Mutational analysis of a minibinder designed against an AHH domain-containing protein

Target sequence, from an AHH domain-containing protein of the Chryseobacterium group: MLKGDLRQAHHIIPWELYDNPVVQKASLSSNAFHMNEAINGIPLNNVQHYGSHANYNARIEQYLNNWNAANPNATPDQAYNYAMYIIQKAKTAIQNNPTIKINDLIF

Starting sequence of the 70-residue minibinder: QPPISAEELMEGFDLFIRYYAERNGVSEAEAEFRIFFDPEMSELMARFLEALREDASGESAEELFRRVMA

Folding the sequences together gives this model.
């Protein structure tokens, strides 16, 4: 997969969460988060990609929803920062585990 | 002034979490929670990230952390 071509990459924050409140608030930040930005993309090998992503997606959603509930008055920039932190956390887990389905990752 | 890049934020997150954990004698996992789930602490981290970017004072990252947390 080509670096920087998000259409060929898997979304670290999954595109299924495009309407998540944290994602929406981050889109209003100074950086104006967008799901298709290169920072939100990562190449997956066939082992990592295999099967369902339901557990992975649920874990990302849980992080975002828990933070949103605890930070109801957060600014768009604060939401952006948390989104970037979650991307970093997930990216590290994926990169450190090239032989594990992302659906089985614990992070 | 352009916003802090995602890459700069991510480097700054690692530093702030580490220094917070060391200062407070907690794990990095506990530091993460305290930093991101407390709006006042999140604001202090944001100030730290801006200070790192500006580099106007010549302070080390750890000195900047201490100043922000003072």
């Amino acid at each position: 997969m080509l670096k920087g071509d998000l259409r060929q990459a898997h979304h670290i924050i999954p595109w299924e969460l495009y309407d998540n409140p944290v994602v929406q608030k981050a889109s209003l930040s100074s950086n104006a988060f967008h799901m298709n930005e290169a920072i939100n993309g990562i190449p997956l090998n066939n082992v990592q990609h295999y099967g369902s992503h339901a557990n992975y997606n649920a874990r990302i959603e849980q992080y975002l929803n828990n933070w949103n509930a605890a930070n109801p008055n957060a600014t768009p920039d604060q939401a952006y920062n948390y989104a970037m932190y979650i991307i970093q956390k997930a990216k590290t887990a994926i990169q450190n585990n090239p032989t594990i389905k992302i659906n089985d990752l614990i992070f | 002034q352009p916003p802090i890049s995602a890459e700069e934020l991510m480097e700054g997150f690692d530093l702030f979490i580490r220094y917070y954990a060391e200062r407070n004698g907690v794990s990095e996992a506990e530091a993460e929670f305290r930093i991101f789930f407390d709006p006042e602490m999140s604001e202090l981290m944001a100030r730290f990230l801006e200070a790192l970017r500006e580099d106007a004072s010549g302070e080390s990252a750890e000195e900047l952390f201490r100043r922000v947390m003072a």

The site was a largely helical target surface spanning Asn66 to Lys89, with Ser30, Asn31 and Ile39 alongside. The binder's first helix lay against target Ile39, Tyr80, Asn81, Met84, Tyr85 and Gln88, its second against target Trp67, Tyr82 and Tyr85, and its third near target Gln78. All structures and outcomes here were computed, not measured. Each trial mutated the baseline, the best design up to that point, and mutations were carried forward only where stated.

Trial 1 made Glu43→Asp + Ala46→Val in the third helix, where Glu43 grazed target Gln78 and Ala46 had no steady contact. After these mutations, predicted affinity was lower. Asp43 hydrogen-bonded to target Gln78 and Val46 brushed target Asn81, but binder Leu9 and Phe13 came off that asparagine, which may have outweighed the gains.

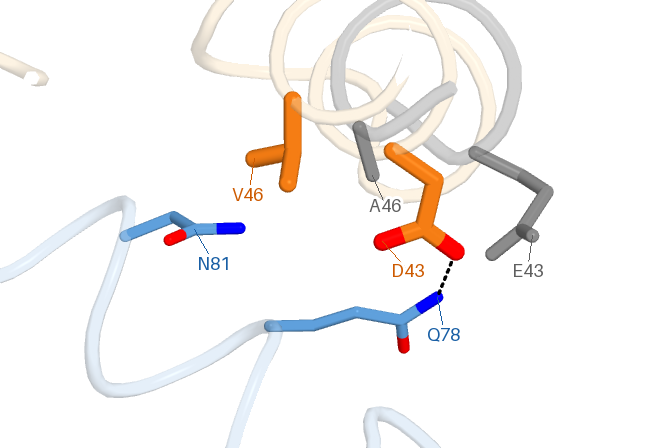
Glu43→Asp + Ala46→Val beside target Gln78 and Asn81, with old side chains gray, new ones orange and target residues blue. Only one of the repeated predictions is pictured each time, with dashes for its possible hydrogen bonds; the text follows the consensus of the predictions, so the two can differ.

Trial 2 made Pro39→Ala + Glu43→Asp. Both third-helix residues lightly touched target Gln78, and Pro39 also reached target Asn71. Against the baseline, the variant ranked far lower for predicted binding. Ala39 kept the same light contacts and Asp43 again bonded to target Gln78, so the contacts did not explain the drop.

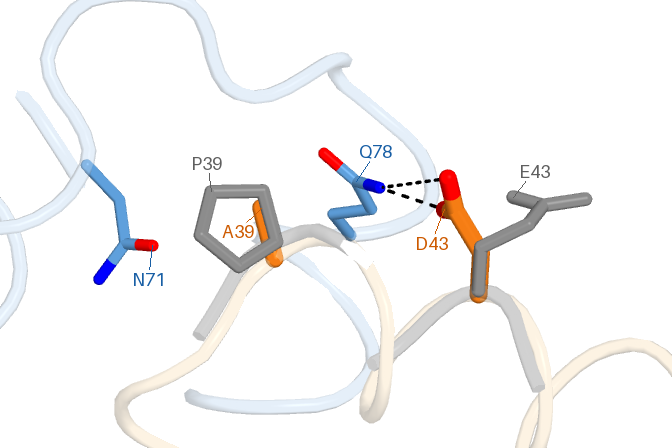
Pro39→Ala + Glu43→Asp beside target Asn71 and Gln78.

Trial 3 introduced Leu9→His + Met10→Leu in the first helix. Leu9 rested on target Tyr80 and Asn81, and Met10 on target Ile39, Met84, Ile87 and Gln88. Modelled binding deteriorated sharply, and no reliable pose emerged. Making one hydrophobic residue polar while shortening its neighbor may have loosened this helix's fit.

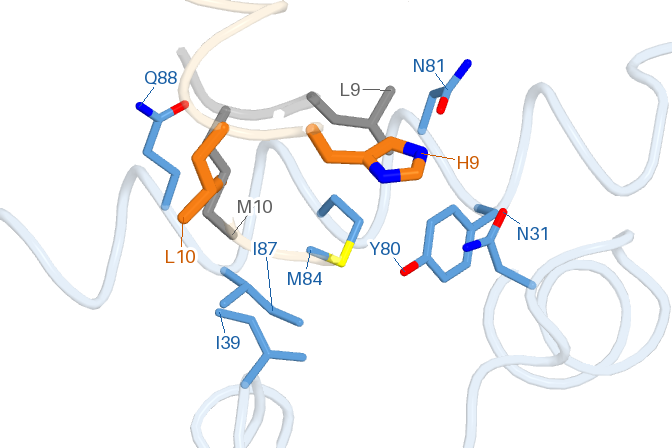
Leu9→His + Met10→Leu with target Ile39, Tyr80, Asn81, Met84 and Gln88.

Trial 4, Leu9→His + Met10→Leu + Ala46→Val, changed the same packing pair together with the noncontacting Ala46. In the prediction, this appeared to compromise binding severely. The pose was again uncertain, so Val46 did not rescue the pair.

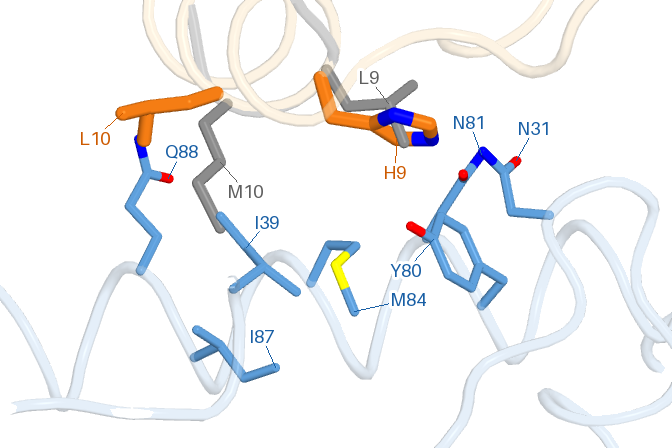
Leu9→His + Met10→Leu laid onto the baseline pose, near target Ile39, Tyr80, Asn81 and Met84.

Trial 5 made Leu9→His + Phe13→Met + Met41→Ile. Phe13, a turn beyond Leu9, lay on target Asn81, Met84 and Tyr85, while Met41 had no steady contact. The variant was predicted to bind about as well as the baseline. His9 stayed on target Tyr80 and hydrogen-bonded to target Asn81, and Met13 kept the phenylalanine's partners. These contacts may have offset the release of the binder's N-terminal loop from target Ser30 and Asn31.

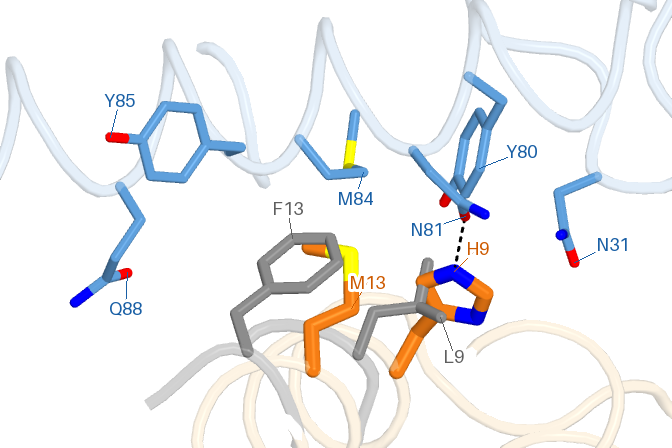
Leu9→His + Phe13→Met with target Tyr80, Asn81, Met84 and Tyr85.

Trial 6 made Glu7→His + Phe36→Ile + Phe37→Met. Glu7 grazed target Ile39. In the second helix, Phe36 lay against target Tyr82 and Tyr85, and Phe37 against target Asn66, Trp67, Ala70 and Tyr82. Computed affinity was much lower afterward, and the binder could not be placed confidently. Aliphatic side chains probably matched this aromatic patch less well than rings, although no mutation was isolated.

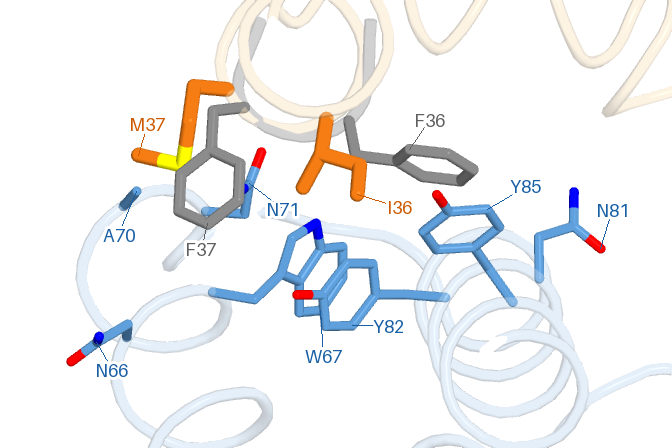
Phe36→Ile + Phe37→Met laid onto the baseline pose, near target Trp67, Tyr82 and Tyr85.

Trial 7 made Met10→Ile + Leu44→Lys + Ala56→Pro. Of these residues, only Met10 steadily engaged the target, around Met84. The variant ranked far below the baseline for predicted binding. Ile10 touched target Gln88 but lost target Ile39, Met84 and Ile87. A β-branched side chain may fit that hydrophobic patch poorly, though the other mutations could have disturbed the binder's fold.

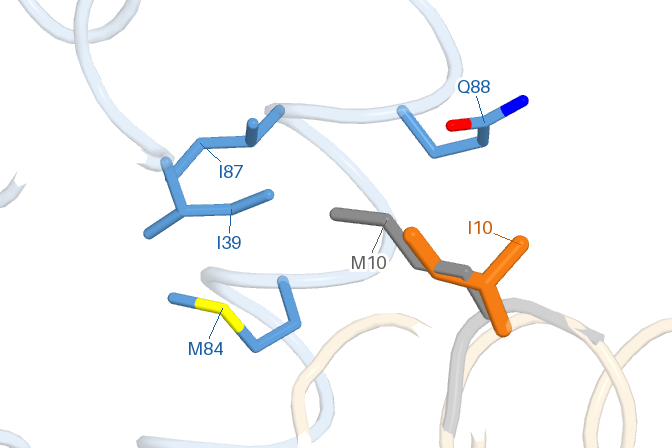
Met10→Ile with target Ile39, Met84, Ile87 and Gln88.

Trial 8 introduced Phe13→Glu + Glu32→Leu + Phe36→Tyr. All three original residues contacted target Tyr85, and Glu32, in the second helix, also formed a salt bridge with target Lys89. Predicted binding deteriorated greatly, leaving no dependable pose. Plausible causes included placing a charge beside target Met84 and removing the carboxylate that hydrogen-bonded to target Tyr85.

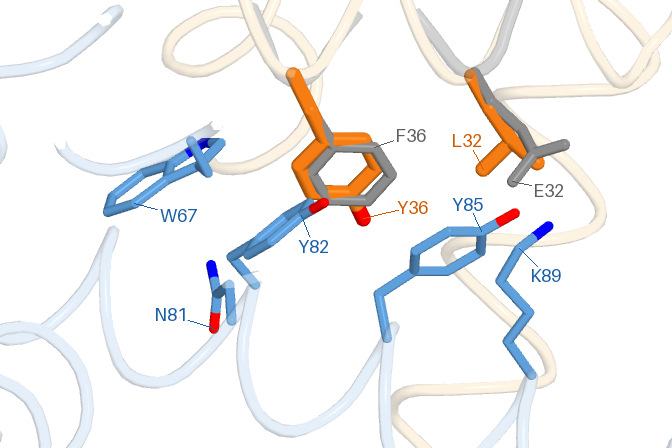
Glu32→Leu + Phe36→Tyr laid onto the baseline pose, near target Tyr82, Tyr85 and Lys89.

Trial 9 made Ile17→Ala + Phe37→Gly. Ile17, in the first helix, leaned on target Tyr85, and Phe37 covered the patch around target Trp67. The mutations appeared to compromise modelled binding heavily, and no pose was trustworthy. Both removed nonpolar surface, and glycine may also have destabilized the second helix.

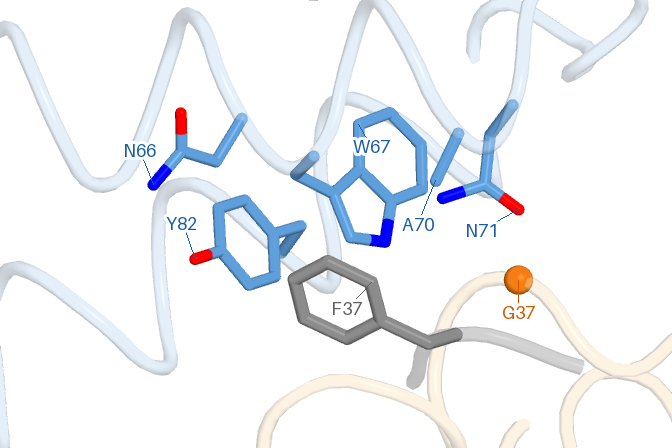
Phe37→Gly with target Asn66, Trp67, Ala70 and Tyr82.

Trial 10 made Pro3→Gln + Glu7→Trp + Phe37→Val. Pro3 sat on target Ser30 and Asn31, Glu7 near target Ile39, and Phe37 on the target's Trp67 patch. The variant was predicted to bind far worse than the baseline. The binder shifted, Gln3 and Trp7 found no steady partners, and Val37 met target Trp67, Asn71, Ala74 and Gln78. Altering both ends of the interface may have unseated it.

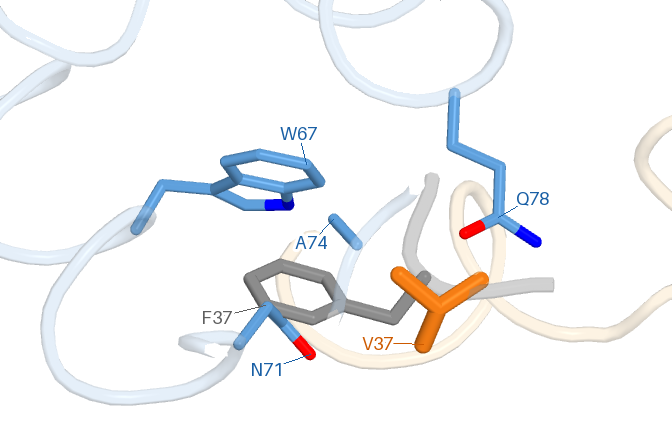
Phe37→Val with target Trp67, Asn71, Ala74 and Gln78, the old binder laid onto the new pose.

Trial 11 made Ile4→Leu + Ala46→Val. Ile4, in the N-terminal loop, had a backbone hydrogen bond with target Asn31, and Ala46 had no steady partner. After these mutations, predicted affinity was higher, and the variant became the baseline. Leu4 kept the bond, Val46 brushed target Asn81, and binder Leu9 gained target Met84. Other contacts lapsed, including binder Asp14 with target Gln88, so the contacts gave no clear explanation.

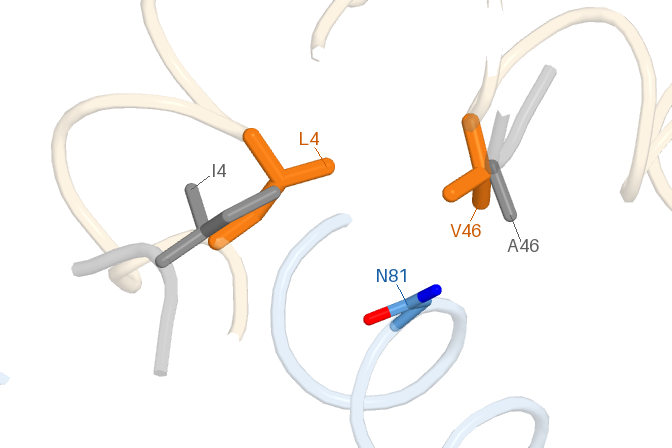
Ile4→Leu + Ala46→Val with target Asn81.

Trial 12 made Leu9→His + Glu43→Asp + Met45→Leu. Leu9 now lay on target Tyr80, Asn81 and Met84, while Glu43 and Met45 had no steady contacts. The variant ranked far lower than the baseline for computed binding. His9 bonded to target Asn81 but lost target Met84, Asp43 grazed target Gln78, and Leu45 met target Asn81. Binder Ala6 also left target Met84, so reduced hydrophobic cover may have contributed.

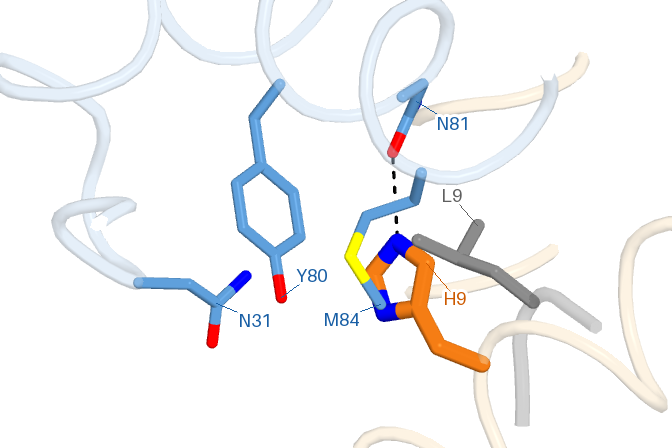
Leu9→His with target Asn31, Tyr80, Asn81 and Met84.

Trial 13 introduced Met10→Leu + Phe13→Met, at residues that both rested on target Met84 and Gln88. Modelled binding deteriorated. Leu10 kept target Ile39, Met84 and Gln88 but lost target Ile87, and Met13 touched only target Asn81, leaving target Met84 and Tyr85. In this setting, the pair seemed to fill the center of the site less completely.

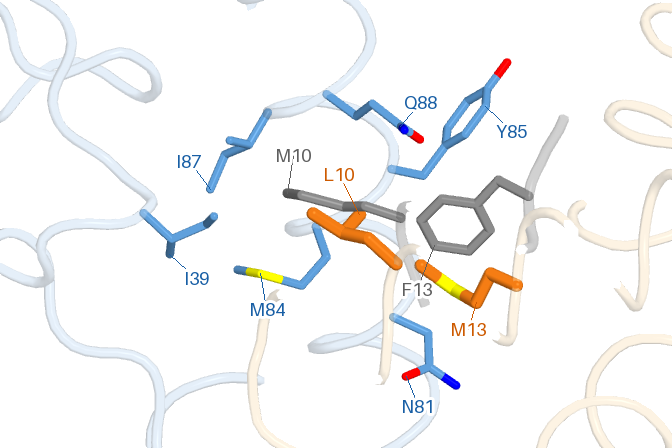
Met10→Leu + Phe13→Met with target Ile39, Asn81, Met84, Tyr85 and Gln88.

Trial 14 made Leu4→Pro + Glu7→Ala + Leu9→Glu. Leu4 bonded to target Asn31, Glu7 grazed target Ile39, and Leu9 covered target Tyr80, Asn81 and Met84. In the prediction, binding appeared badly compromised, with no credible pose. Glutamate would be costly to bury there, and proline may have distorted the loop.

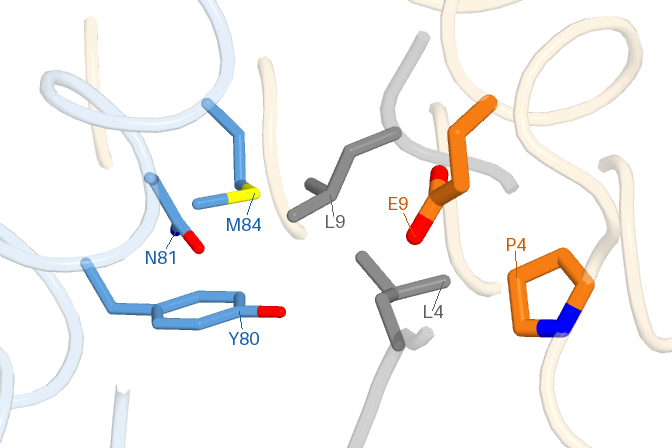
Leu4→Pro + Leu9→Glu laid onto the baseline pose, with target Tyr80, Asn81 and Met84.

Trial 15 made Leu9→His + Met10→Leu + Phe13→Met, at residues that all converged on target Met84. The variant was predicted to bind better than the baseline and replaced it. His9 lay on target Tyr80 and hydrogen-bonded to target Asn81, Leu10 met target Ile39, Met84 and Gln88, and Met13 spanned target Asn81, Met84 and Tyr85. Binder Phe36 gained target Asn81, while the N-terminal loop let go. Only His9 distinguished this variant from trial 13, and its hydrogen bond may have positioned the helix so that flexible Met13 could settle across the site.

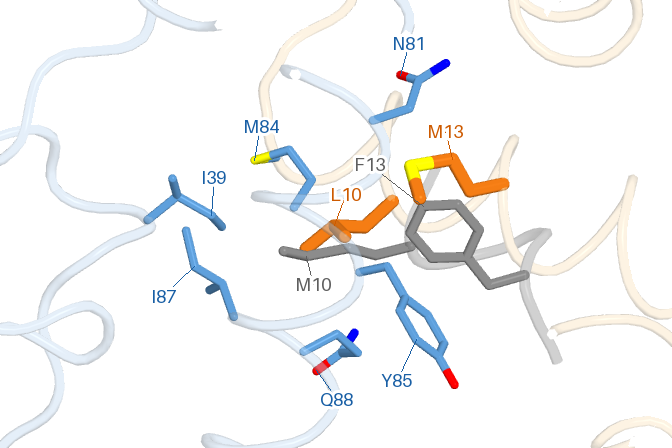
Met10→Leu + Phe13→Met with target Ile39, Asn81, Met84, Tyr85 and Gln88.

Trial 16 made Phe36→Leu + Leu49→Phe. Phe36 lay among target Asn81, Tyr82 and Tyr85, with backbone hydrogen bonds to target Trp67 and Asn71, and third-helix Leu49 grazed target Asn81. Expected affinity was lower afterward. Leu36 lost target Asn81 and Asn71 while Phe49 added no contact, suggesting that leucine filled the ring's space incompletely.

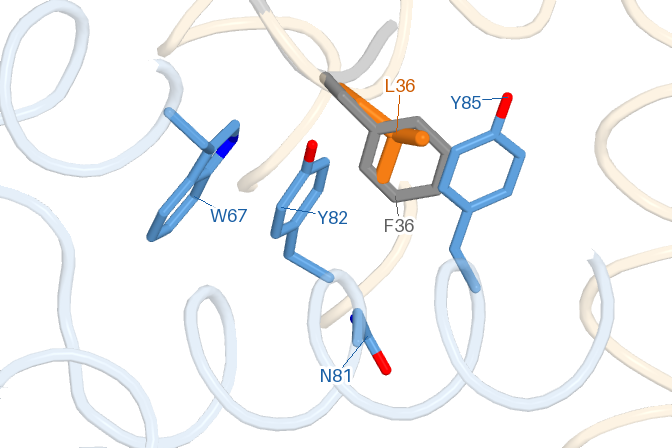
Phe36→Leu with target Trp67, Asn81, Tyr82 and Tyr85.

Trial 17 made Leu15→Asp + Met45→Leu. Leu15, in the first helix, had no steady contact, and Met45 now rested on target Asn81. The variant ranked about level with the baseline for predicted binding. Asp15 stayed out of the interface and Leu45 kept the methionine's contact, which probably explained the tolerance.

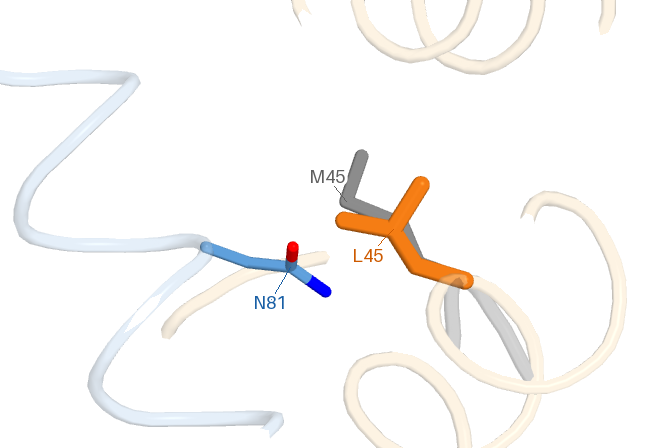
Met45→Leu beside target Asn81.

Trial 18 introduced Glu7→Asp + Phe37→Trp. Glu7 now lay on target Ile39, and Phe37 on target Trp67 and Ala70. Modelled binding remained comparable. The shorter Asp7 only brushed target Ile39, and Trp37 kept target Trp67 but not Ala70. Contact between aromatic rings may have been sufficient there.

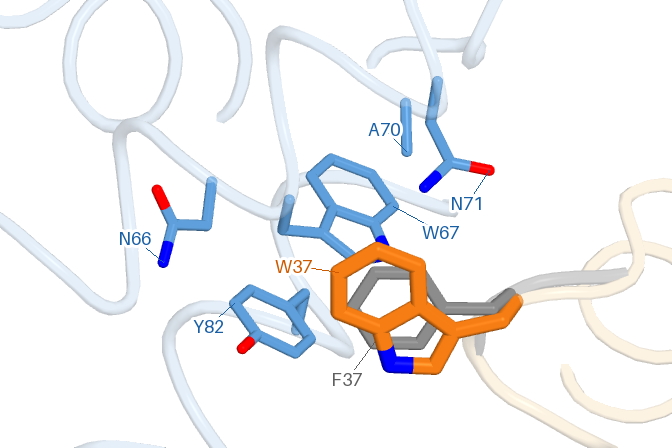
Phe37→Trp with target Asn66, Trp67, Ala70 and Tyr82.

Trial 19 made Leu10→Phe + Phe36→Thr + Glu43→Ser. Leu10 touched target Ile39, Met84 and Gln88, Phe36 lay against target Tyr82 and Tyr85, and Glu43 hydrogen-bonded to target Gln78. The mutations appeared to compromise predicted binding severely. In a shifted pose, Phe10 kept only target Gln88, Thr36 bonded to target Tyr85 and Lys89, and Ser43 to target Trp67 and Asn71. The new polar contacts apparently could not replace the lost packing.

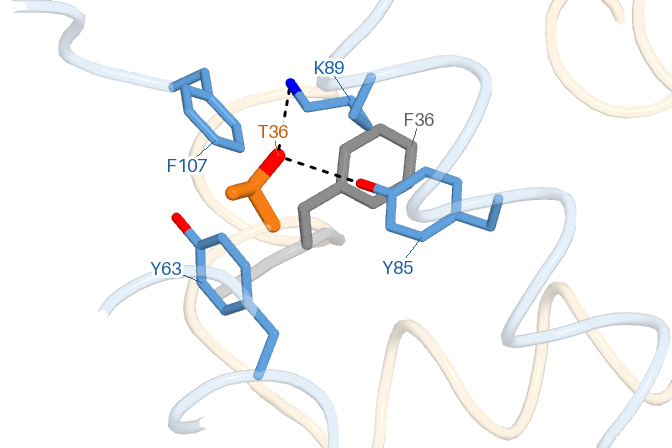
Phe36→Thr with target Tyr63, Tyr85, Lys89 and Phe107, the old binder laid onto the new pose.

The best design was that of trial 15, carrying Ile4→Leu + Leu9→His + Met10→Leu + Phe13→Met + Ala46→Val. It ranked far above the starting design for predicted binding, and its interface was modelled with confidence.

Final sequence: QPPLSAEEHLEGMDLFIRYYAERNGVSEAEAEFRIFFDPEMSELMVRFLEALREDASGESAEELFRRVMA

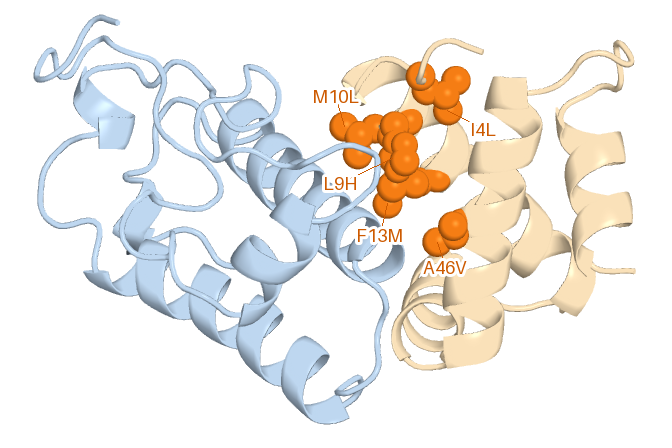
The final complex, with the target pale blue, the binder pale orange and side chains that differ from the start as orange spheres.

The predictions favored a first helix combining hydrophobic packing with a hydrogen bond: His9 at target Tyr80 and Asn81, Leu10 at target Ile39, Met84 and Gln88, and Met13 at target Asn81, Met84 and Tyr85. These worked as a set, since every variant with His9 or Leu10 that retained Phe13 fared far worse. In the second helix, they favored Phe36 against target Tyr82 and Tyr85, an aromatic ring at position 37 against target Trp67, and retention of Glu32, which bonded to target Tyr85. The third helix contributed polar Ser42 and Glu43 at target Gln78, methionine or leucine at position 45 against target Asn81, and Val46 at target Asp77 and Gln78.

The predictions disfavored variants with glutamate at binder position 9 or 13, isoleucine or phenylalanine at 10, a nonaromatic residue at 36 or 37, or aspartate at 43. Each of these was tested only alongside other mutations, so its individual cost remained an inference.